# Side-chain swaps in a nanobody against a Planktotalea frisia response regulator

The target is a response regulator transcription factor from Planktotalea frisia.

Target sequence: MSELVGPLQTAKTDQDVFAFAKPELSARETEVLSLLATGMQTGRIAEKTGLAEITVSKHFRTARQKLRAATREQALIIAMQHGLLKF

Starting nanobody, numbered sequentially along the chain: EVQLVESGGGVVQPGGSLRLSCAASGSVGSIQLMAWYRQAPGKQRELVALINKKGTTKSADSVKGRFTISRVNAKDTVYLQMNSLRPEDTALYYCYMLSLRGNILNMYWGQGTLVTVSS

Co-folded model of the target and the binder:
Amino acid sequence: MSELVGPLQTAKTDQDVFAFAKPELSARETEVLSLLATGMQTGRIAEKTGLAEITVSKHFRTARQKLRAATREQALIIAMQHGLLKF
Amino acid sequence: EVQLVESGGGVVQPGGSLRLSCAASGSVGSIQLMAWYRQAPGKQRELVALINKKGTTKSADSVKGRFTISRVNAKDTVYLQMNSLRPEDTALYYCYMLSLRGNILNMYWGQGTLVTVSS
């Protein structure tokens, strides 16, 4: 993205879809997405993190929102493309 | 269709060694992560070790110092060297690969290879 349209904040071009600022995930969001990427089931993620399953699901939801992802799979893809996961 | 095929399982005495291998039957794309999981009877499947595309590894505390995950560069093959085996390592061991090709995410699982550690 070499254009000087960086200040344009509306999603009027494909650039806005792909060029949004690098999202910042919380430590917990990063942790649960990274564990999901390793193939771990949600219940196991909850045990490993010491969180209730509903709390893990909340972190997946807020991570999806920050990444503008419709699904957990899309969230994983976007997070990996931005180098956000720890693996 | 891609399938992961594990091999190297078997029966071994405590203190013994085994080397597990896992290979894909076709092109899996850009591998981001490879791992070994295990499931003992009556227990949940647990992560044993993983290796990312940069070669960085992590292992479960229960196997640190005894098990080593590795990969062969330029091949879609992952290994688990298992030393100083204990009866509690008895489990069905599964291979896992995460790959990415553009906007397509693939999570591949093998069918497992049985490791039995007993006298």
């Amino acid at each position: 993205m070499s254009e000087l349209v960086g200040p344009l904040q509306t999603a009027k071009t494909d650039q806005d879809v792909f060029a949004f600022a690098k999202p910042e995930l919380s430590a917990r969001e990063t942790e649960v997405l990274s564990l999901l990427a390793t193939g771990m089931q949600t219940g196991r993620i909850a045990e490993k993190t010491g969180l209730a399953e509903i709390t893990v699901s909340k972190h997946f939801r807020t991570a999806r929102q920050k990444l503008r992802a419709a699904t957990r799979e899309q969230a994983l893809i976007i997070a990996m493309q931005h180098g956000l996961l720890k693996f | 269709e891609v399938q992961l095929v594990e091999s190297g399982g078997g029966v071994v005495q405590p203190g013994g060694s085994l080397r597990l291998s896992c290979a894909a039957s076709g092109s899996v794309g850009s591998i981001q992560l490879m791992a070994w999981y295990r499931q003992a009877p009556g227990k949940q499947r647990e992560l044993v070790a993983l290796i990312n595309k940069k070669g960085t590894t992590k292992s479960a505390d229960s196997v640190k110092g005894r098990f080593t995950i590795s990969r062969v560069n330029a091949k879609d093959t992952v290994y688990l060297q298992m030393n100083s085996l204990r009866p509690e390592d008895t489990a069905l061991y599964y291979c896992y690969m995460l790959s990415l090709r553009g906007n397509i995410l693939n999570m591949y699982w093998g069918q497992g290879t049985l490791v039995t550690v007993s006298s």

Every structure and change in binding here is computed, not measured.

## Tyr96→Ser/Leu98→Trp

According to the prediction, the Tyr96→Ser/Leu98→Trp variant binds far worse than the starting nanobody, our current lead. In the binder's CDR3 loop, Tyr96 hydrogen-bonds to the backbone of target Ala37 and lies against Ala37, Thr38 and Gly39, while binder Leu98 meets target Ala37 and Met80.

The variant has no reliable placement on the target. Serine may leave a hollow and tryptophan may crowd its neighbours, but we can't separate their effects.

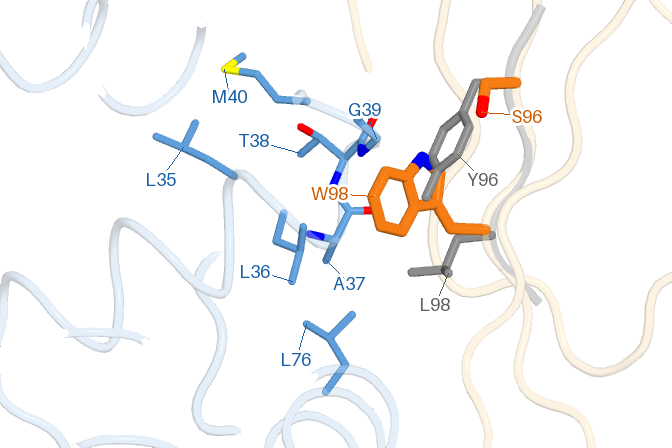
Tyr96→Ser/Leu98→Trp is overlaid on the lead's pose, with old side chains gray, new ones orange, and target residues, including Ala37, Thr38 and Gly39, blue. In every panel, a dashed line is a polar contact in that particular model; a bond that most other predictions lack is treated as absent in the text.

## Leu33→Arg/Leu98→Gln

Once Leu33→Arg/Leu98→Gln is made, the binder is expected to grip far more loosely than the current lead. Its Leu33, in CDR1, rests on target Thr38 and Phe87. Both swaps put polar groups where leucines cover largely nonpolar surface, which probably explains why no convincing complex emerges.

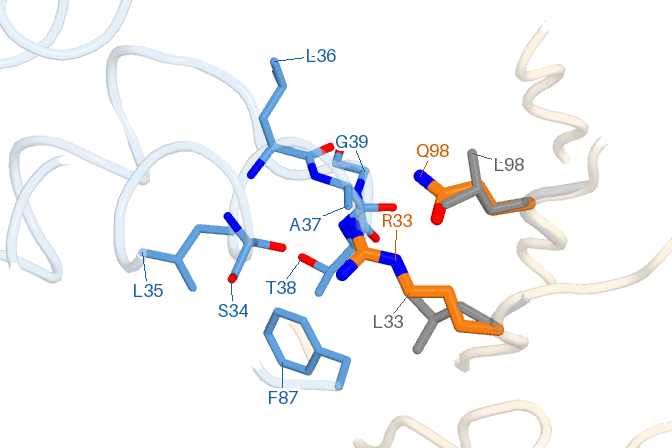
Leu33→Arg/Leu98→Gln is laid onto the lead's pose beside target Ala37, Thr38 and Phe87.

## Leu33→Asp/Gly102→Asn

Grafting Leu33→Asp/Gly102→Asn onto the current lead greatly loosens its predicted grip, and its position becomes uncertain. Binder Gly102, in CDR3, has no lasting target contact, so suspicion falls on the aspartate, a short, charged replacement for the leucine beside target Phe87. Still, losing a glycine could also strain the loop.

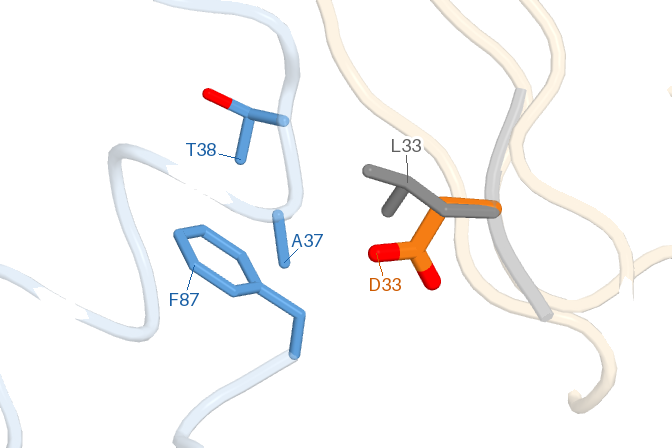
Leu33→Asp is superimposed on the lead's pose near target Thr38 and Phe87.

## Lys54→Gln/Leu100→Ile

The prediction has the Lys54→Gln/Leu100→Ile variant binding better than the current lead. Binder position 54, in CDR2, makes no consistent contact with either side chain. In CDR3, Leu100 leans on target Ile77, whereas isoleucine reaches both Ile77 and Met80, about a helical turn apart.

Branching closer to the backbone may suit this hydrophobic patch, although the loss of the lysine's charge could contribute too. We carry both swaps forward.

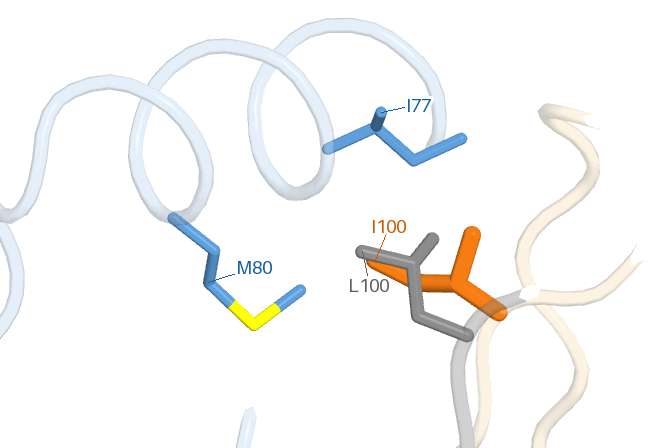
Leu100→Ile is shown with target Ile77 and Met80.

## Lys58→Glu/Ile104→Asn

With Lys58→Glu/Ile104→Asn in place, the binder is predicted to hold about as tightly as the current lead. Its Lys58, in CDR2, only grazes target Phe87, and glutamate loses that touch. In CDR3, position 104 brushes target Ile77 before and after.

Binder Ile100 also stops packing against target Ile77, with no evident net cost. The two swapped positions seem peripheral, and the lead stays as it is.

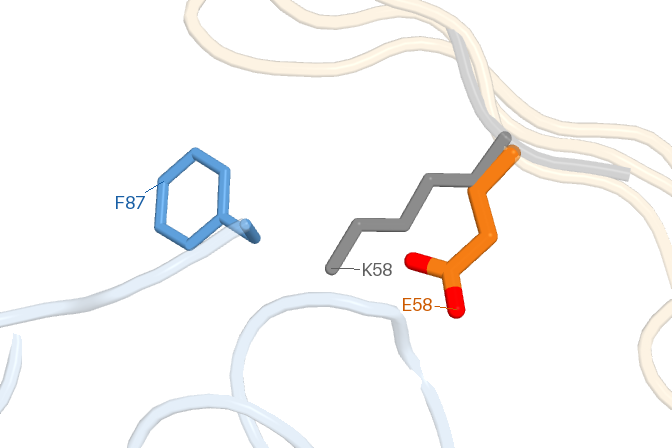
Lys58→Glu appears alongside target Phe87.

## Asn52→Ser/Tyr96→Arg

Adding Asn52→Ser/Tyr96→Arg to the current lead sharply weakens its modelled hold. Binder Asn52, in CDR2, sits against target Phe87, and serine would offer less surface there. Arginine puts a flexible, charged chain where the tyrosine ring covers target Ala37 to Gly39. With no dependable structure for the variant, either swap could be responsible.

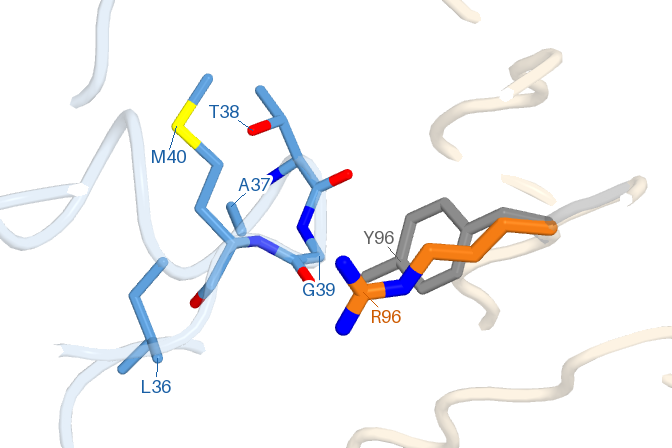
Tyr96→Arg is overlaid on the lead's pose by target Ala37, Thr38 and Gly39.

## Asn103→Glu/Ile104→Thr

By the prediction, the Asn103→Glu/Ile104→Thr variant binds far worse than the current lead. Both original CDR3 residues skim target Ile77, and Asn103 also skims target Gln81. Such light contacts don't explain why the variant can no longer be placed reliably. A negative charge near that hydrophobic patch is one possibility.

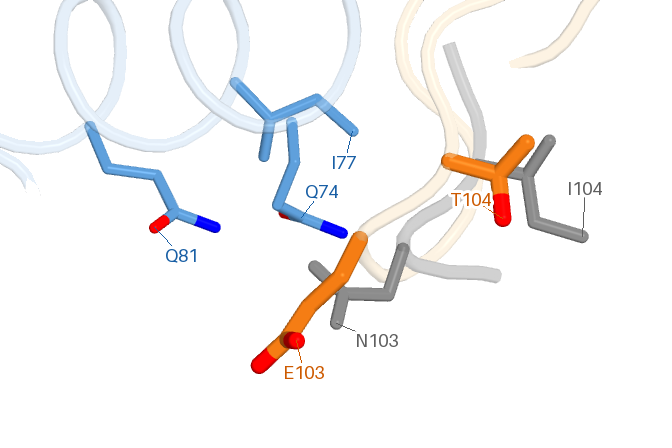
Asn103→Glu/Ile104→Thr is set on the lead's pose near target Gln74, Ile77 and Gln81.

## Leu33→Arg/Leu105→Phe

Once we make Leu33→Arg/Leu105→Phe, the computed grip is far looser than the current lead's, with no settled arrangement. Binder Leu105, in CDR3, nestles against Glu73, Leu76 and Ile77 on a target helix, where phenylalanine might be too bulky. But Leu33→Arg has already featured in a large loss, so we learn little about the phenylalanine itself.

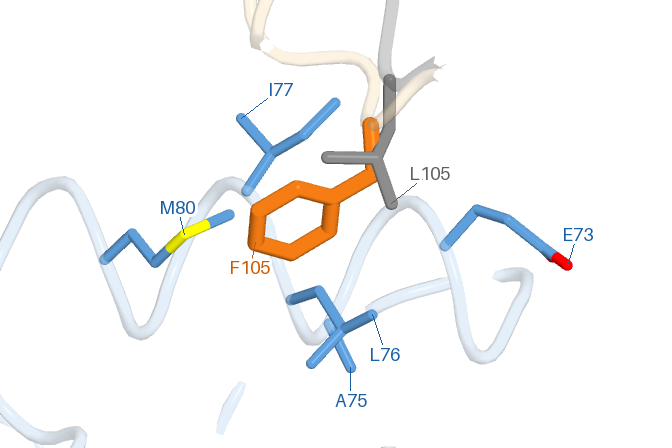
Leu105→Phe is laid onto the lead's pose against target Glu73, Leu76 and Ile77.

## Asn103→Arg/Ile104→Leu

Putting Asn103→Arg/Ile104→Leu into the current lead loosens its predicted grip. The binder shifts, and these residues give up their light contacts around target Ile77: the arginine now grazes target Leu4, and the leucine presses against it. Meanwhile, binder Ile100 loses target Met80. The new contact apparently doesn't repay what is lost on the helix.

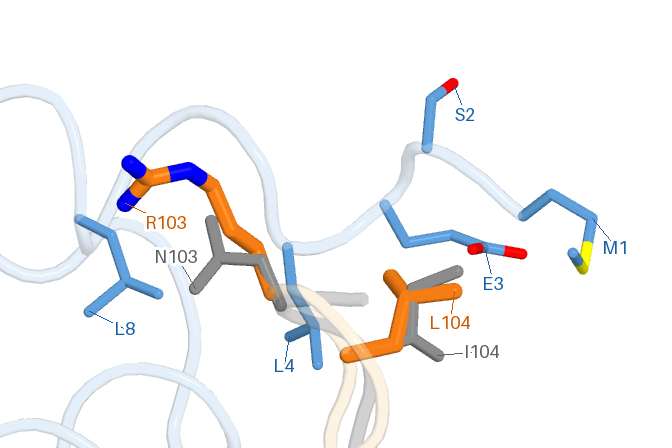
Asn103→Arg/Ile104→Leu is shown near target Leu4, with the lead overlaid on the variant's pose.

## Asn52→Tyr/Ile100→Met

The Asn52→Tyr/Ile100→Met variant is predicted to bind far worse than the current lead. We have no trustworthy new contacts, so we reason from the old ones. Tyrosine may not fit where asparagine meets target Phe87, and methionine, though hydrophobic, lacks the compact shape that isoleucine presents to target Ile77 and Met80.

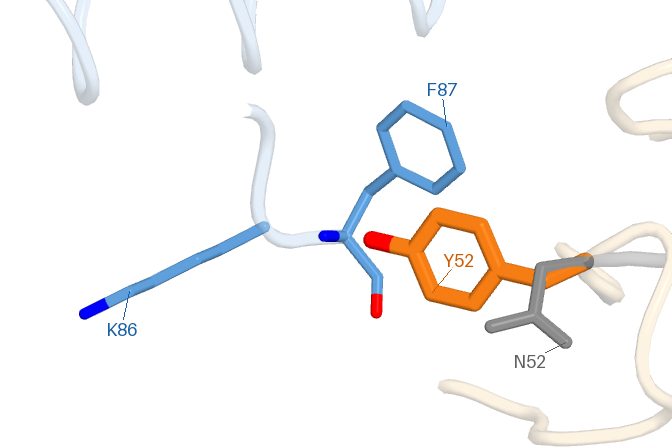
Asn52→Tyr is superimposed on the lead's pose beside target Lys86 and Phe87.

## Val28→Ile/Ile100→Phe

After Val28→Ile/Ile100→Phe, the binder is expected to hold far more loosely than the current lead, and its placement is unresolved. Its Val28, in CDR1, has no regular contact with the target and changes only modestly. The likelier culprit is the aromatic ring at binder position 100, which may be too large for the space by target Ile77 and Met80.

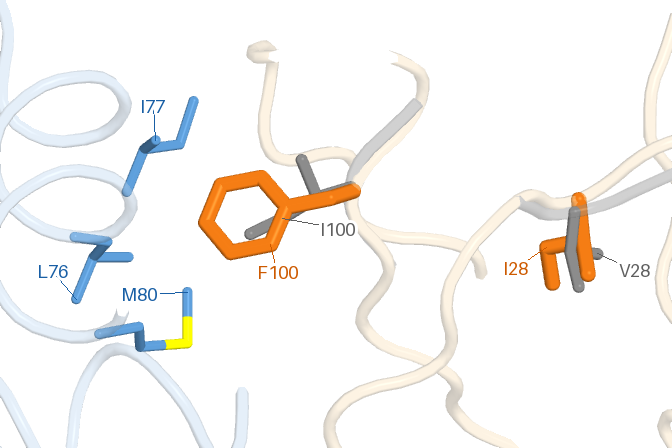
Val28→Ile/Ile100→Phe is overlaid on the lead's pose, with target Leu76, Ile77 and Met80.

## Asn103→Met/Asn106→Gly

Grafting Asn103→Met/Asn106→Gly onto the current lead greatly improves its predicted grip. Where binder Asn103 only brushes target Ile77 and Gln81, methionine settles against Ile77, plausibly because a flexible, nonpolar chain can mould itself to that side chain.

Binder position 106, also in CDR3, has no persistent contact before or after, though glycine might help the loop bend. Neither swap can take sole credit, and both join the lead.

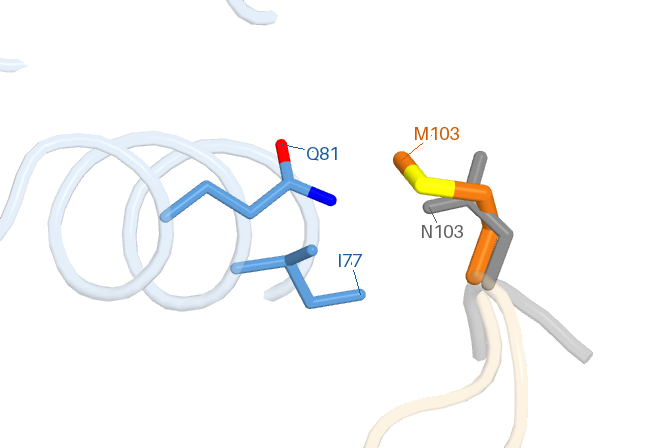
Asn103→Met is shown with target Ile77 and Gln81.

## Tyr96→Leu/Leu98→Tyr

According to the prediction, the Tyr96→Leu/Leu98→Tyr variant binds far worse than the current lead. The two side chains simply trade places, yet no credible complex results. Leucine cannot supply tyrosine's hydrogen bond to target Ala37, and a tyrosine between target Ala37 and Met80 may be cramped. Where each shape sits seems to matter.

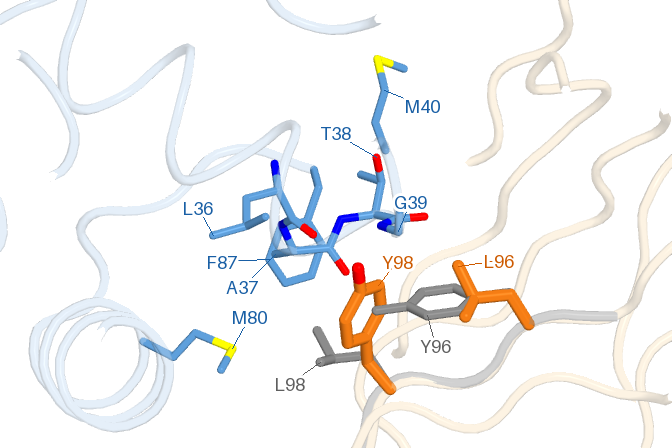
Tyr96→Leu/Leu98→Tyr is set on the lead's pose near target Ala37, Thr38 and Met80.

## Leu33→Val/Ile100→Thr

Once Leu33→Val/Ile100→Thr is made, the modelled binder grips more loosely than the current lead. Valine keeps the contact with target Phe87 but loses Thr38, presumably because it is shorter. Binder Ile100, which in this lead rests on target Met80 alone, gives way to a threonine that meets target Ile77 instead. Both positions stay engaged, but the smaller side chains probably cover the surface less well.

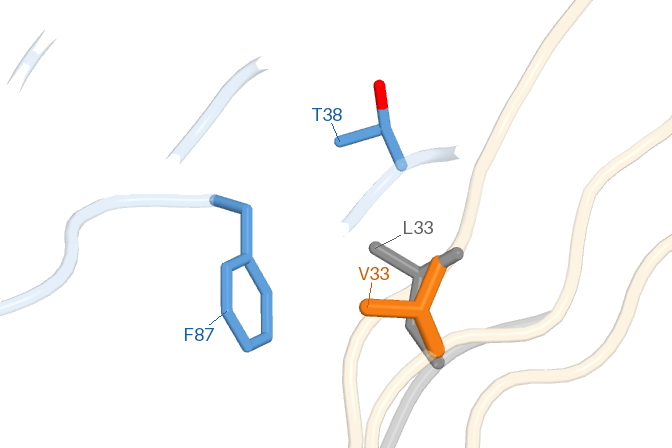
Leu33→Val appears with target Thr38 and Phe87.

## Leu50→Asp/Tyr96→Val

Bringing Leu50→Asp/Tyr96→Val into the current lead greatly weakens its computed hold. Binder Leu50, in CDR2, and Tyr96 both lie against target Thr38 in the lead. The variant docks differently, with aspartate just reaching target Met80 and Gln81, and valine grazing Met80. An added charge and a missing ring together seem to undo the fit around Thr38.

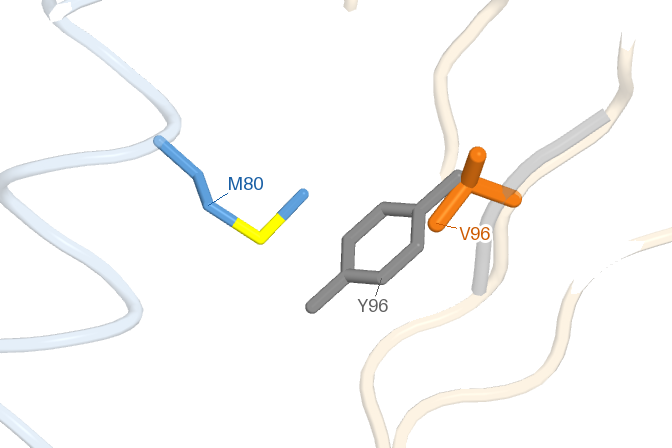
Tyr96→Val is shown near target Met80, with the lead overlaid on the variant's pose.

## Tyr96→Phe/Met103→Phe

The prediction has the Tyr96→Phe/Met103→Phe variant binding far worse than the current lead, with no well-defined position. At binder position 96, phenylalanine keeps the ring but lacks the hydroxyl, which hints that the hydrogen bond to target Ala37 matters. We can't be sure, because the other swap replaces a pliable methionine with a rigid ring beside target Ile77.

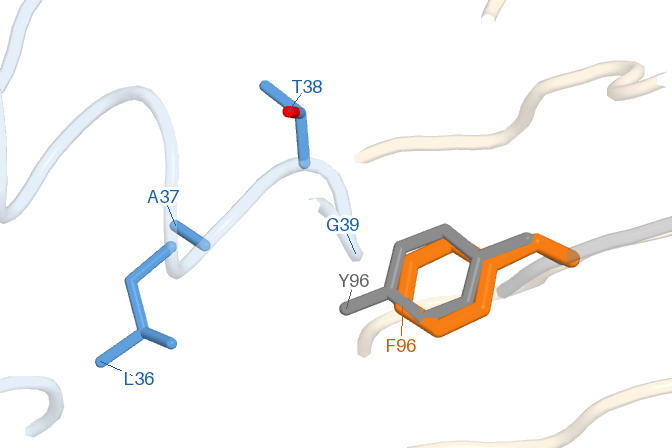
Tyr96→Phe is laid onto the lead's pose by target Ala37, Thr38 and Gly39.

## Lys54→Gln/Leu100→Ile/Asn103→Met/Asn106→Gly, taken together

The best design overall carries these four swaps. It is predicted to bind far better than the starting nanobody, and its modelled interface is moderately confident.

Final sequence: EVQLVESGGGVVQPGGSLRLSCAASGSVGSIQLMAWYRQAPGKQRELVALINKQGTTKSADSVKGRFTISRVNAKDTVYLQMNSLRPEDTALYYCYMLSIRGMILGMYWGQGTLVTVSS

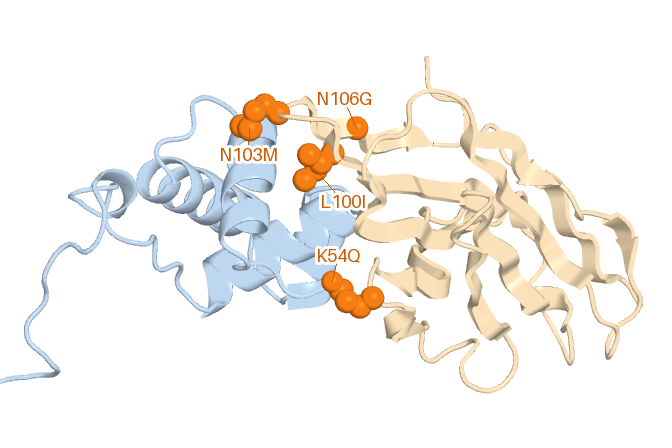
The whole final complex shows the target in pale blue, the binder in pale orange and the swapped side chains as orange spheres.

So what does this target want? Around its Ala37 to Met40 stretch, the predictions favor hydrogen bonds to the backbone surrounded by close packing. Binder Tyr96 and framework Tyr37 supply those bonds, while Leu33, Leu50 and Trp109 add nonpolar cover. Target Phe87 takes packing from binder Leu33 and a backbone hydrogen bond from binder Asn52. Tyr37 and Trp109 are never swapped, so their case rests on contacts alone.

Along the target helix bearing Leu76, Ile77 and Met80, the predictions favor medium-sized hydrophobic side chains from CDR3: leucines at 98 and 105, isoleucine at 100 and methionine at 103, with glycine at 106 possibly helping the loop.

Because the swaps all come in pairs, the warnings are inferences. The predictions favor keeping binder Tyr96, avoiding charge at 33, 50 and 103, and not shrinking 33 or 100. They also argue against aromatic bulk at 52, 98, 100 and, less clearly, 103 and 105.